Designing a minibinder for a PepSY domain

The binder covers an aspartate-rich surface of loops, strands and a short stretch of helix on a PepSY domain-containing protein from Microbacteriaceae. Nobody has made or tested these binders: every structure and binding effect is a prediction.

The target sequence, possibly one domain of the protein, is: MTPREAVATAQESHPGDLQSLELTTTRSGVVYRVELATAENEADVVVDATDGVLLDSRIERSDSFDPADPAISLSDVIDAQDAMQSANTIIDGPVESWTLTHSDGRLVYQVDFEGKDREIDVDAFTGDVVEIDD

The 89-residue starting binder is: GKLPIMAPATVEKLLEILKDPEKRNRVVIYVGANARYLEAKGDEEERENFEKGLKRLLEETELREELIKRIREYAEKYGLDWLLKIIEN

Computed backbone of the complex, before any changes:
């Protein structure tokens, strides 16, 4: 299942603009976690990445909601594979998860590695590693 | 430290991305989204770096007119007066 398909599946259940997208490995398999927002609420939707089944959904906040960051358009970002490749130039090893989200106003893929406690942020438009050791 | 928005190396990468028609919109959104953030929350140094980088991008690309048109459309849609001033000069 592609990132685009996961977001579409989540949006069928809970209309809203994409605020974050995570692909992660759980004990029971690989899942997408989709965060959606409207003017009034935020929904967290979990989709099975293998078969596209809706596994869970939650709605938070019922008042007016103004997200600080713009909605994410997947058509405007690099593929997650490219982001993982960029992160792999810094940390060699298998990726445990990635999260497409805003961090300090930048849209990034945050890439986590199995057995490592360091996260690599990759600019979602350019593929640059944002955080540099210094 | 963090790689600055519109760092010189980033401008070089944006120029390369513009060569691929399928990826050009990424450059427009990079410029627009970062300008939107910097107008609201950037400091003076960050804004100066962005201005210098964007002007260099526009001067060095073969797609100046097309890029300005698309950036203007984004800036007008989101009311980004600072970004509009940059591209008018």
């Amino acid at each position: 299942m592609t990132p685009r398909e996961a977001v579409a599946t989540a949006q069928e259940s809970h209309p809203g603009d994409l605020q974050s997208l995570e692909l992660t490995t759980t004990r029971s398999g690989v899942v997408y976690r989709v965060e959606l927002a409207t003017a009034e609420n935020e929904a967290d939707v979990v989709v099975d990445a293998t078969d596209g089944v809706l596994l869970d959904s939650r709605i938070e906040r019922s008042d007016s909601f103004d997200p600080a960051d713009p909605a994410i358009s997947l058509s405007d970002v690099i593929d997650a594979q490219d982001a993982m490749q960029s992160a792999n130039t810094i940390i060699d090893g298998p990726v445990e998860s990635w999260t497409l989200t805003h961090s300090d106003g930048r849209l990034v893929y945050q890439v986590d590695f199995e057995g490592k406690d360091r996260e690599i942020d990759v600019d979602a438009f350019t593929g640059d590693v944002v955080e540099i050791d210094d | 430290g963090k790689l600055p928005i519109m760092a010189p190396a980033t401008v070089e990468k944006l120029l390369e991305i513009l060569k691929d028609p399928e990826k050009r919109n990424r450059v427009v959104i990079y410029v627009g989204a970062n300008a939107r953030y910097l107008e609201a929350k950037g400091d003076e140094e960050e804004r100066e770096n962005f201005e210098k980088g964007l002007k260099r991008l526009l001067e060095e690309t073969e797609l100046r007119e097309e890029l300005i048109k698309r950036i203007r459309e984004y800036a007008e849609k989101y009311g980004l007066d600072w970004l509009l001033k940059i591209i008018e000069n």

The binder's opening loop runs alongside target residues 128 to 134. Its first helix meets target Thr126 and Asp128, and its second stretches from target Asp76 past Phe125 to Asp104. Every swap is made in the binder, and each variant is compared with the parent sequence, meaning the best design so far.

1. Problem: What is the binding outcome of Leu3Tyr? Solution: A large predicted reduction. In the opening loop, Leu3 rests against target Asp128 and Ile132, and its backbone hydrogen-bonds to Arg106 and Vall30's backbone. The variant has no reliable pose, perhaps because the bulkier ring pushes the loop out of position. The parent sequence stays.

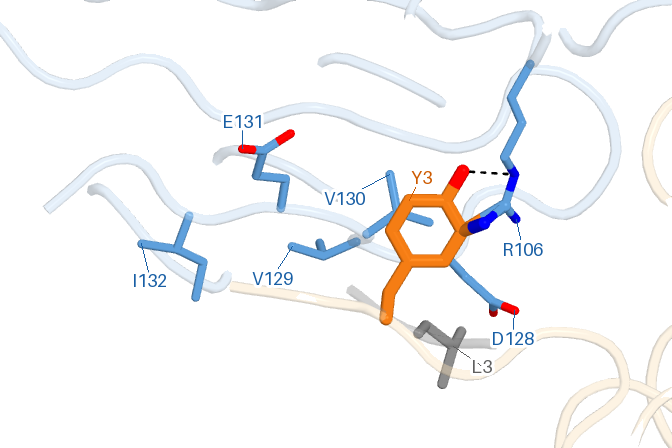
Leu3Tyr near target Arg106, Asp128, Val130 and Ile132, with the old side chain gray, the new one orange and target residues blue. These views use one predicted model apiece and draw its polar contacts as dashes; some don't hold up in repeat predictions, and the text doesn't count them.

2. Problem: Is the Arg26His variant a poorer binder than the parent sequence? Solution: Yes, a far poorer one, as modelled. Arg26, in the second helix, lies against target Asp76 and Ile78, whereas the variant cannot be placed with confidence. Histidine is shorter and mostly uncharged, which probably suits this acidic spot less well. Arginine remains.

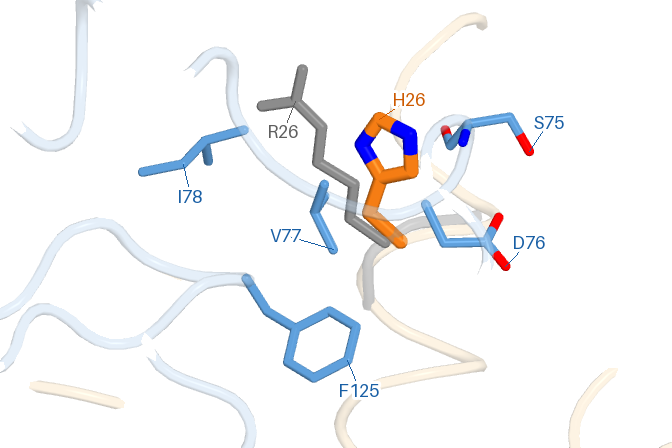
Arg26His, laid onto the earlier pose, near target Asp76 and Ile78.

3. Problem: How does Arg26Tyr affect the thermodynamic favourability of binding? Solution: The computed favourability falls steeply, and again no dependable pose emerges. Tyrosine is larger than histidine, so bulk alone does not seem to replace arginine's flexible, charged chain beside target Asp76 and Ile78. The swap is dropped.

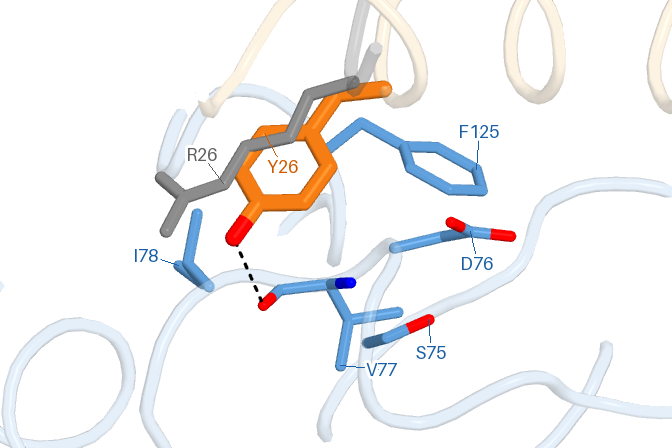
Arg26Tyr near target Asp76, Ile78 and Phe125.

4. Problem: Does the Lys13Arg variant enhance binding? Solution: No, predicted binding is essentially unaltered. From the first helix, Lys13 leans on target Thr126 and Asp128 and forms a salt bridge with the latter. Arginine, also long and positive, reproduces all of this. With nothing gained, the parent sequence keeps lysine.

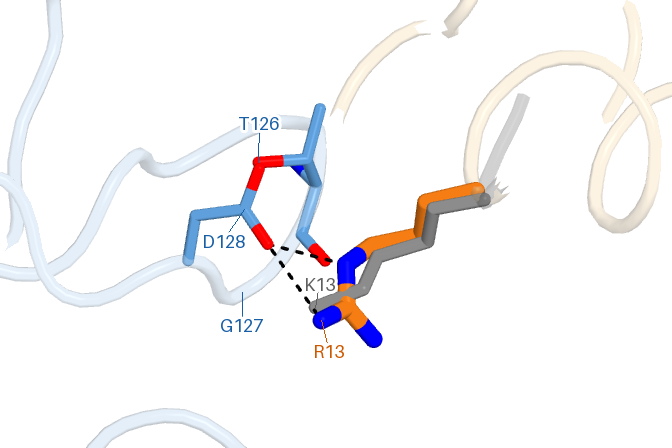
Lys13Arg beside target Thr126 and Asp128.

5. Problem: Tell me whether Lys2Glu affects binding. Solution: It seems to: predicted binding weakens greatly. Lys2, in the opening loop, makes a salt bridge with target Asp104 and touches Val130 and Glu131. The variant's placement is uncertain, plausibly because glutamate brings a negative charge close to two acidic side chains. Lysine stays.

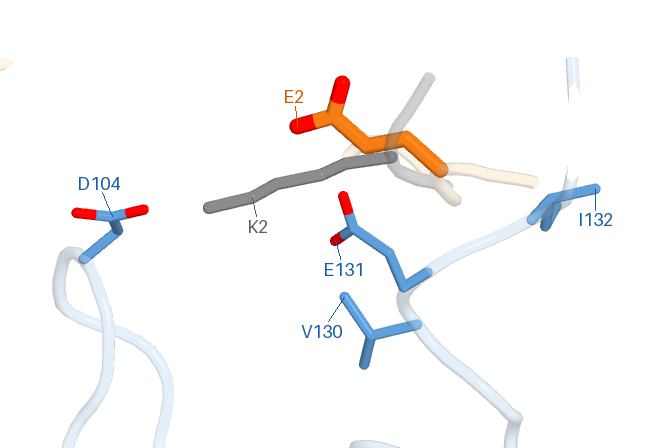
Lys2Glu, laid onto the earlier pose, near target Asp104, Val130 and Glu131.

6. Problem: What does Lys13Gly do to binding? Solution: It brings a large computed reduction, with no trustworthy pose. Glycine has no side chain to reach target Thr126 or pair with Asp128, and it may also loosen the first helix. The parent sequence is unchanged.

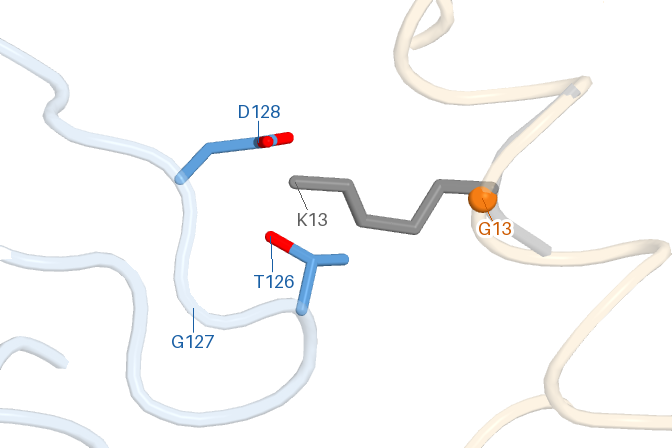
Lys13Gly, laid onto the earlier pose, near target Thr126 and Asp128.

7. Problem: Is the Lys2Asn variant a poorer binder than the parent sequence? Solution: Yes, it is predicted to be much poorer, and it finds no convincing pose. Asparagine is neutral, so repulsion cannot be the whole story at this position. Lysine's reach and its attraction to target Asp104 probably matter in their own right, and it is retained.

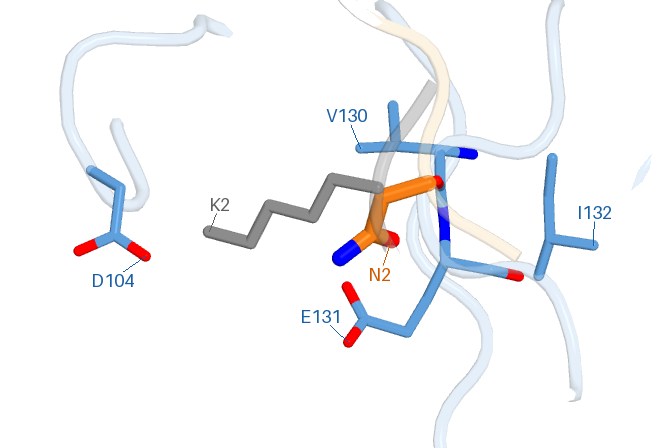
Lys2Asn, laid onto the earlier pose, near target Asp104 and Glu131.

8. Problem: How is the favourability of binding affected by Ile29Asn? Solution: It goes up in the prediction. Ile29, in the second helix, presses against target Asp76 and Phe125. Asparagine still touches Phe125 and hydrogen-bonds to Asp76, likely a better match for a carboxylate than hydrocarbon is. The pose also shifts. Binder Lys13 gains a hydrogen bond to the target's Thr126 backbone, Asn34 one to Arg106, and Arg36 a salt bridge with Asp69. Lost are the binder's Lys2 salt bridge, Leu3's bond to target Arg106 and Lys13's packing against Asp128. This variant becomes the parent sequence.

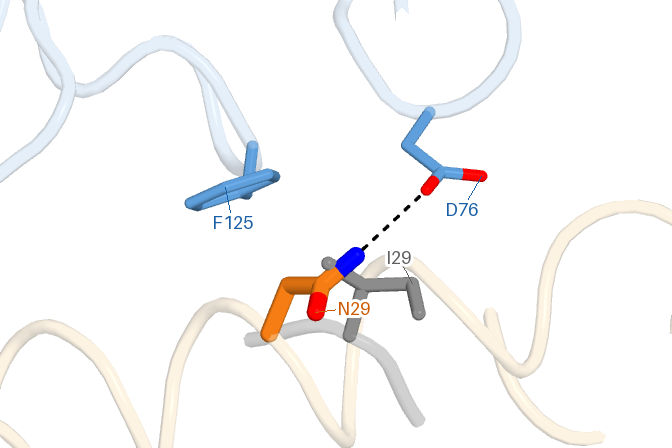
Ile29Asn beside target Asp76 and Phe125.

9. Problem: Does the Tyr30His variant enhance binding? Solution: No, it reduces predicted binding. Tyr30, in the second helix, sits against target Asp123, Phe125 and Thr126. Histidine keeps the last two contacts and hydrogen-bonds to Asp123, but binder Ile5 and Asn34 both lose hold of target Arg106. The new bond apparently does not compensate, so tyrosine stays.

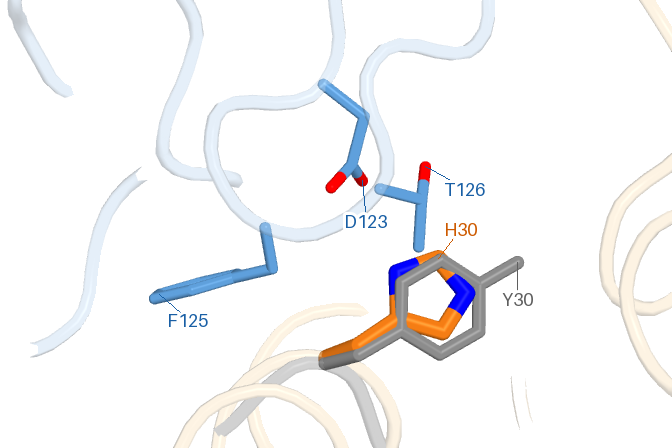
Tyr30His beside target Asp123, Phe125 and Thr126.

10. Problem: Tell me whether Arg36Tyr affects binding. Solution: It seems to: modelled binding improves. Arg36, further along the second helix, forms a salt bridge with target Asp69 and a hydrogen bond to the Ala68 backbone. Tyrosine instead lies across Ala68, Asp69 and Pro70, and a flat ring may suit this proline-containing loop better than a charge does. The binder's Lys2, Leu3 and Lys13 recover the contacts they lost with Ile29Asn, while Lys13 and Asn34 give up their recent hydrogen bonds and Arg26 leaves target Asp76. Tyr36 is carried forward.

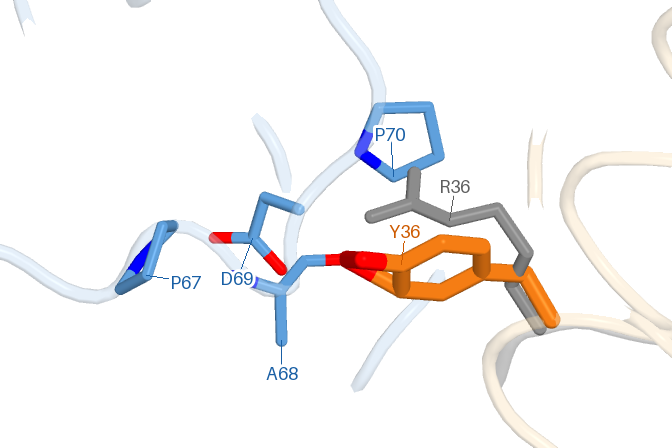
Arg36Tyr near target Ala68, Asp69 and Pro70, with the old binder laid onto the new pose.

11. Problem: What is the binding outcome of Ala9Glu? Solution: A large predicted reduction, with no reliable pose. Ala9, in the first helix, has no lasting contact with the target, so contacts do not explain this. Extra negative charge near an acidic target is one possibility. The swap is discarded.

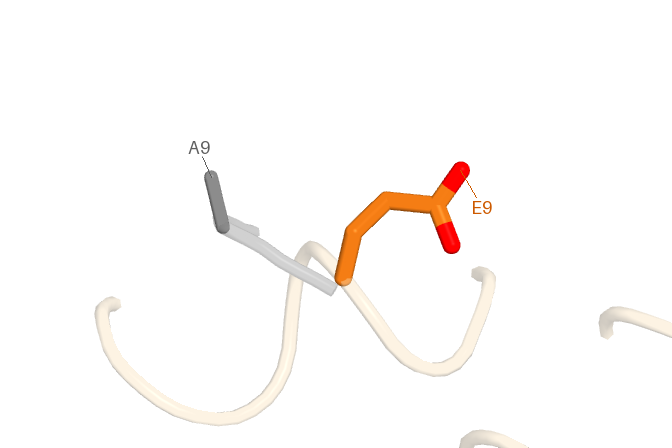
Ala9Glu, laid onto the earlier pose, with no target residue close enough to be drawn.

12. Problem: Is the variant combining Ala33Ser, Ala40Lys and Glu59Lys a poorer binder than the parent sequence? Solution: No, it is predicted to be a better one. Binder position 33, in the second helix, touches target Phe125 as either alanine or serine. Positions 40 and 59, in the second and third helices, make no persistent target contact before or after. The contacts offer no explanation, though a more positive binder may suit this surface. No single swap can be credited, and all three join the parent sequence.

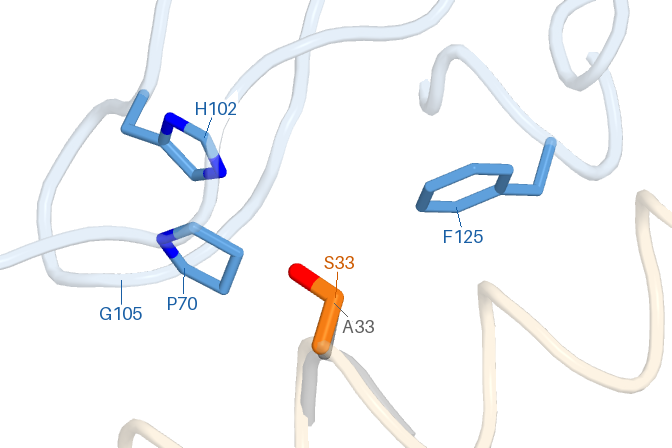
Ala33Ser near target Pro70, His102, Gly105 and Phe125.

13. Problem: How do Lys2Glu, Tyr36Lys and Tyr74Phe together affect the favourability of binding? Solution: The computed favourability goes down. Binder Glu2 cannot pair with target Asp104, and instead lies along Val130 to Ile132, bonding to the Ile132 backbone. Binder Leu3 trades its bonds with target Arg106 and Val130 for one with Val129. Lys36 exchanges tyrosine's packing and its bond to the target's Pro67 backbone for the contacts arginine once made. In the fourth helix, Phe74 meets target Pro70, which Tyr74 only grazed. Glutamate at position 2 evidently permits a pose in this setting, but the blame cannot be divided among the swaps. None is kept.

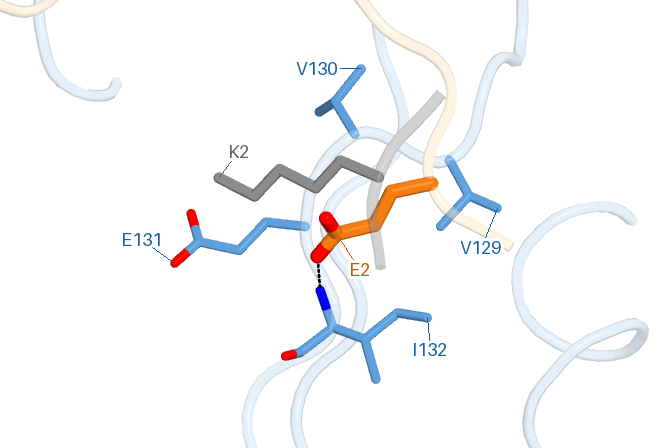
Lys2Glu near target Val130, Glu131 and Ile132, with the old binder laid onto the new pose.

14. Problem: Does the Lys13Ile variant enhance binding? Solution: No, it sharply reduces predicted binding. Isoleucine only brushes target Thr126 and Asp128 and cannot form the salt bridge, although binder Asn25 gains packing against target Asp76. Together with the arginine and glycine variants, this suggests that position 13 needs a long, positive side chain. Lysine remains.

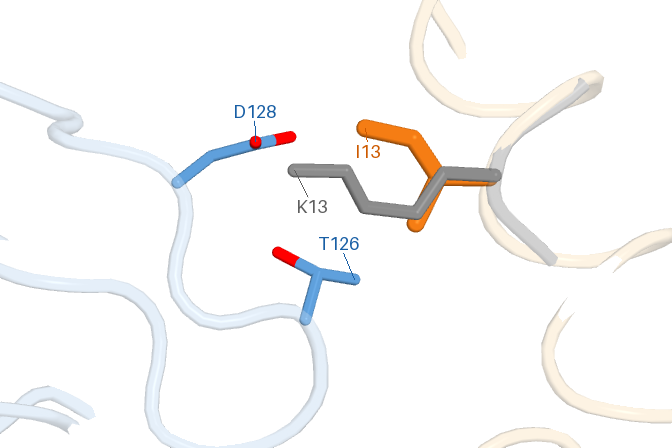
Lys13Ile beside target Thr126 and Asp128.

15. Problem: Tell me whether Tyr30Phe affects binding. Solution: It seems to: predicted binding weakens severely. The ring still meets target Asp123, Phe125 and Thr126, and binder Arg26 regains target Asp76. However, binder Leu3 loses its contact with target Asp128, Asn25 its hydrogen bond to Asp76, and Ser33 its contact with Phe125. The ring's own contacts do not explain the drop. Since polar histidine costs less, a polar group near Asp123 may help seat the helix. Tyrosine stays.

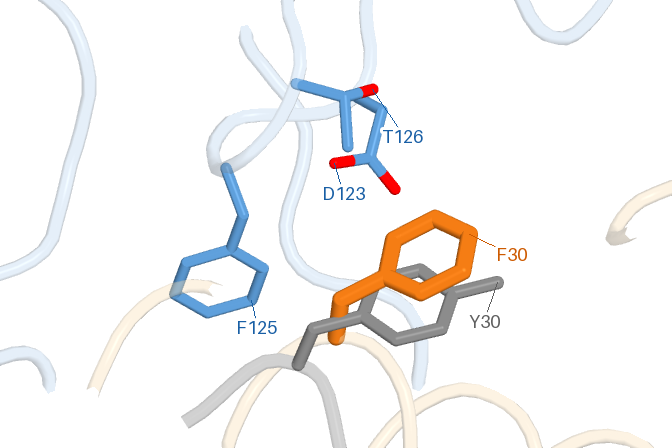
Tyr30Phe beside target Asp123, Phe125 and Thr126.

16. Problem: What is the binding outcome of Pro4Ala, Ile17Val and Tyr37Lys together? Solution: A large modelled reduction, leaving the pose uncertain. In the parent sequence, Pro4 in the opening loop grazes target Arg106, Ile17 in the first helix grazes Phe125 and Thr126, and Tyr37 in the second rests on Asp104 and Gly105. Losing that ring could matter, but so could a floppier loop or a less well filled core. The cause is not isolated, and all three swaps are dropped.

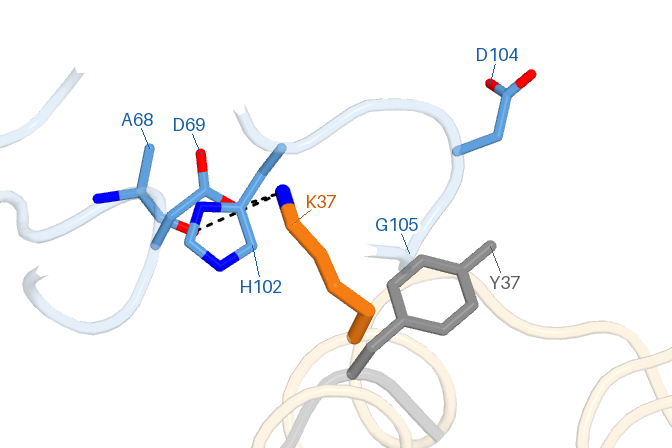
Tyr37Lys near target His102, Asp104 and Gly105.

17. Problem: Is the Arg26Ser variant a poorer binder than the parent sequence? Solution: Yes, far poorer by prediction. Serine hydrogen-bonds to the backbone of target Asp76 but gives up arginine's contact with Ile78. Binder Asn25 also loses its bond to Asp76, and Ser33 its contact with Phe125. As with histidine and tyrosine, the missing combination of length and charge is a likely cause. Arginine is kept.

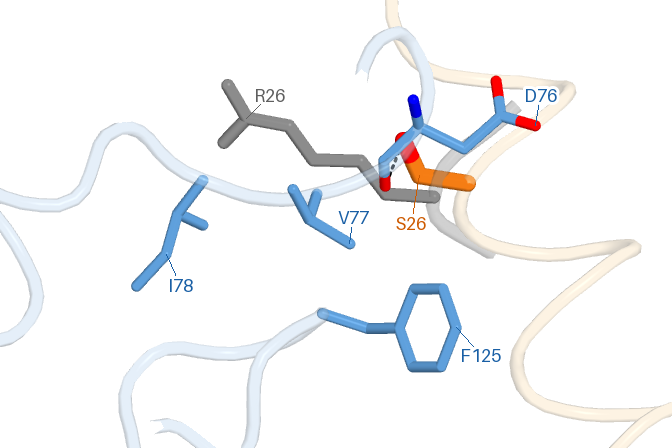
Arg26Ser near target Asp76 and Ile78.

The best design overall is the twelfth variant, carrying Ile29Asn, Ala33Ser, Arg36Tyr, Ala40Lys and Glu59Lys. It is predicted to bind far better than the starting binder, with a confidently modelled interface.

Its sequence is: GKLPIMAPATVEKLLEILKDPEKRNRVVNYVGSNAYYLEKKGDEEERENFEKGLKRLLKETELREELIKRIREYAEKYGLDWLLKIIEN

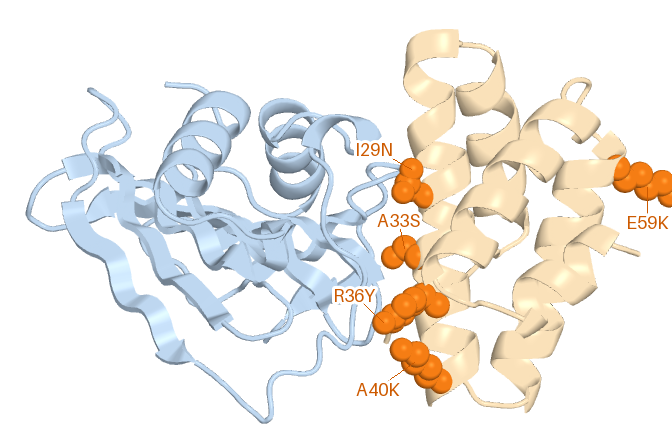
The whole final complex, with the target pale blue, the binder pale orange and the side chains that differ from the start as orange spheres.

What does this target want from a binder? The predictions favor long, positive side chains at three positions: lysine at 2 facing target Asp104, lysine or arginine at 13 facing Asp128, and arginine at 26 against Ile78. They favor leucine over tyrosine at 3, where the binder's backbone pairs with target Val130. Along the second helix, they favor asparagine at 29 to bond with target Asp76, tyrosine at 30 against Asp123, Phe125 and Thr126, and tyrosine at 36 across the Pro67 to Pro70 loop. Binder Asn25, Ser33 and Tyr37 also line the interface, though none is varied alone.

The predictions argue against glutamate at 2 or 9, against uncharged replacements at 2, 13 or 26, and against removing the Tyr30 hydroxyl. They also discourage chasing a new hydrogen bond when it costs contacts elsewhere, as at positions 26 and 30.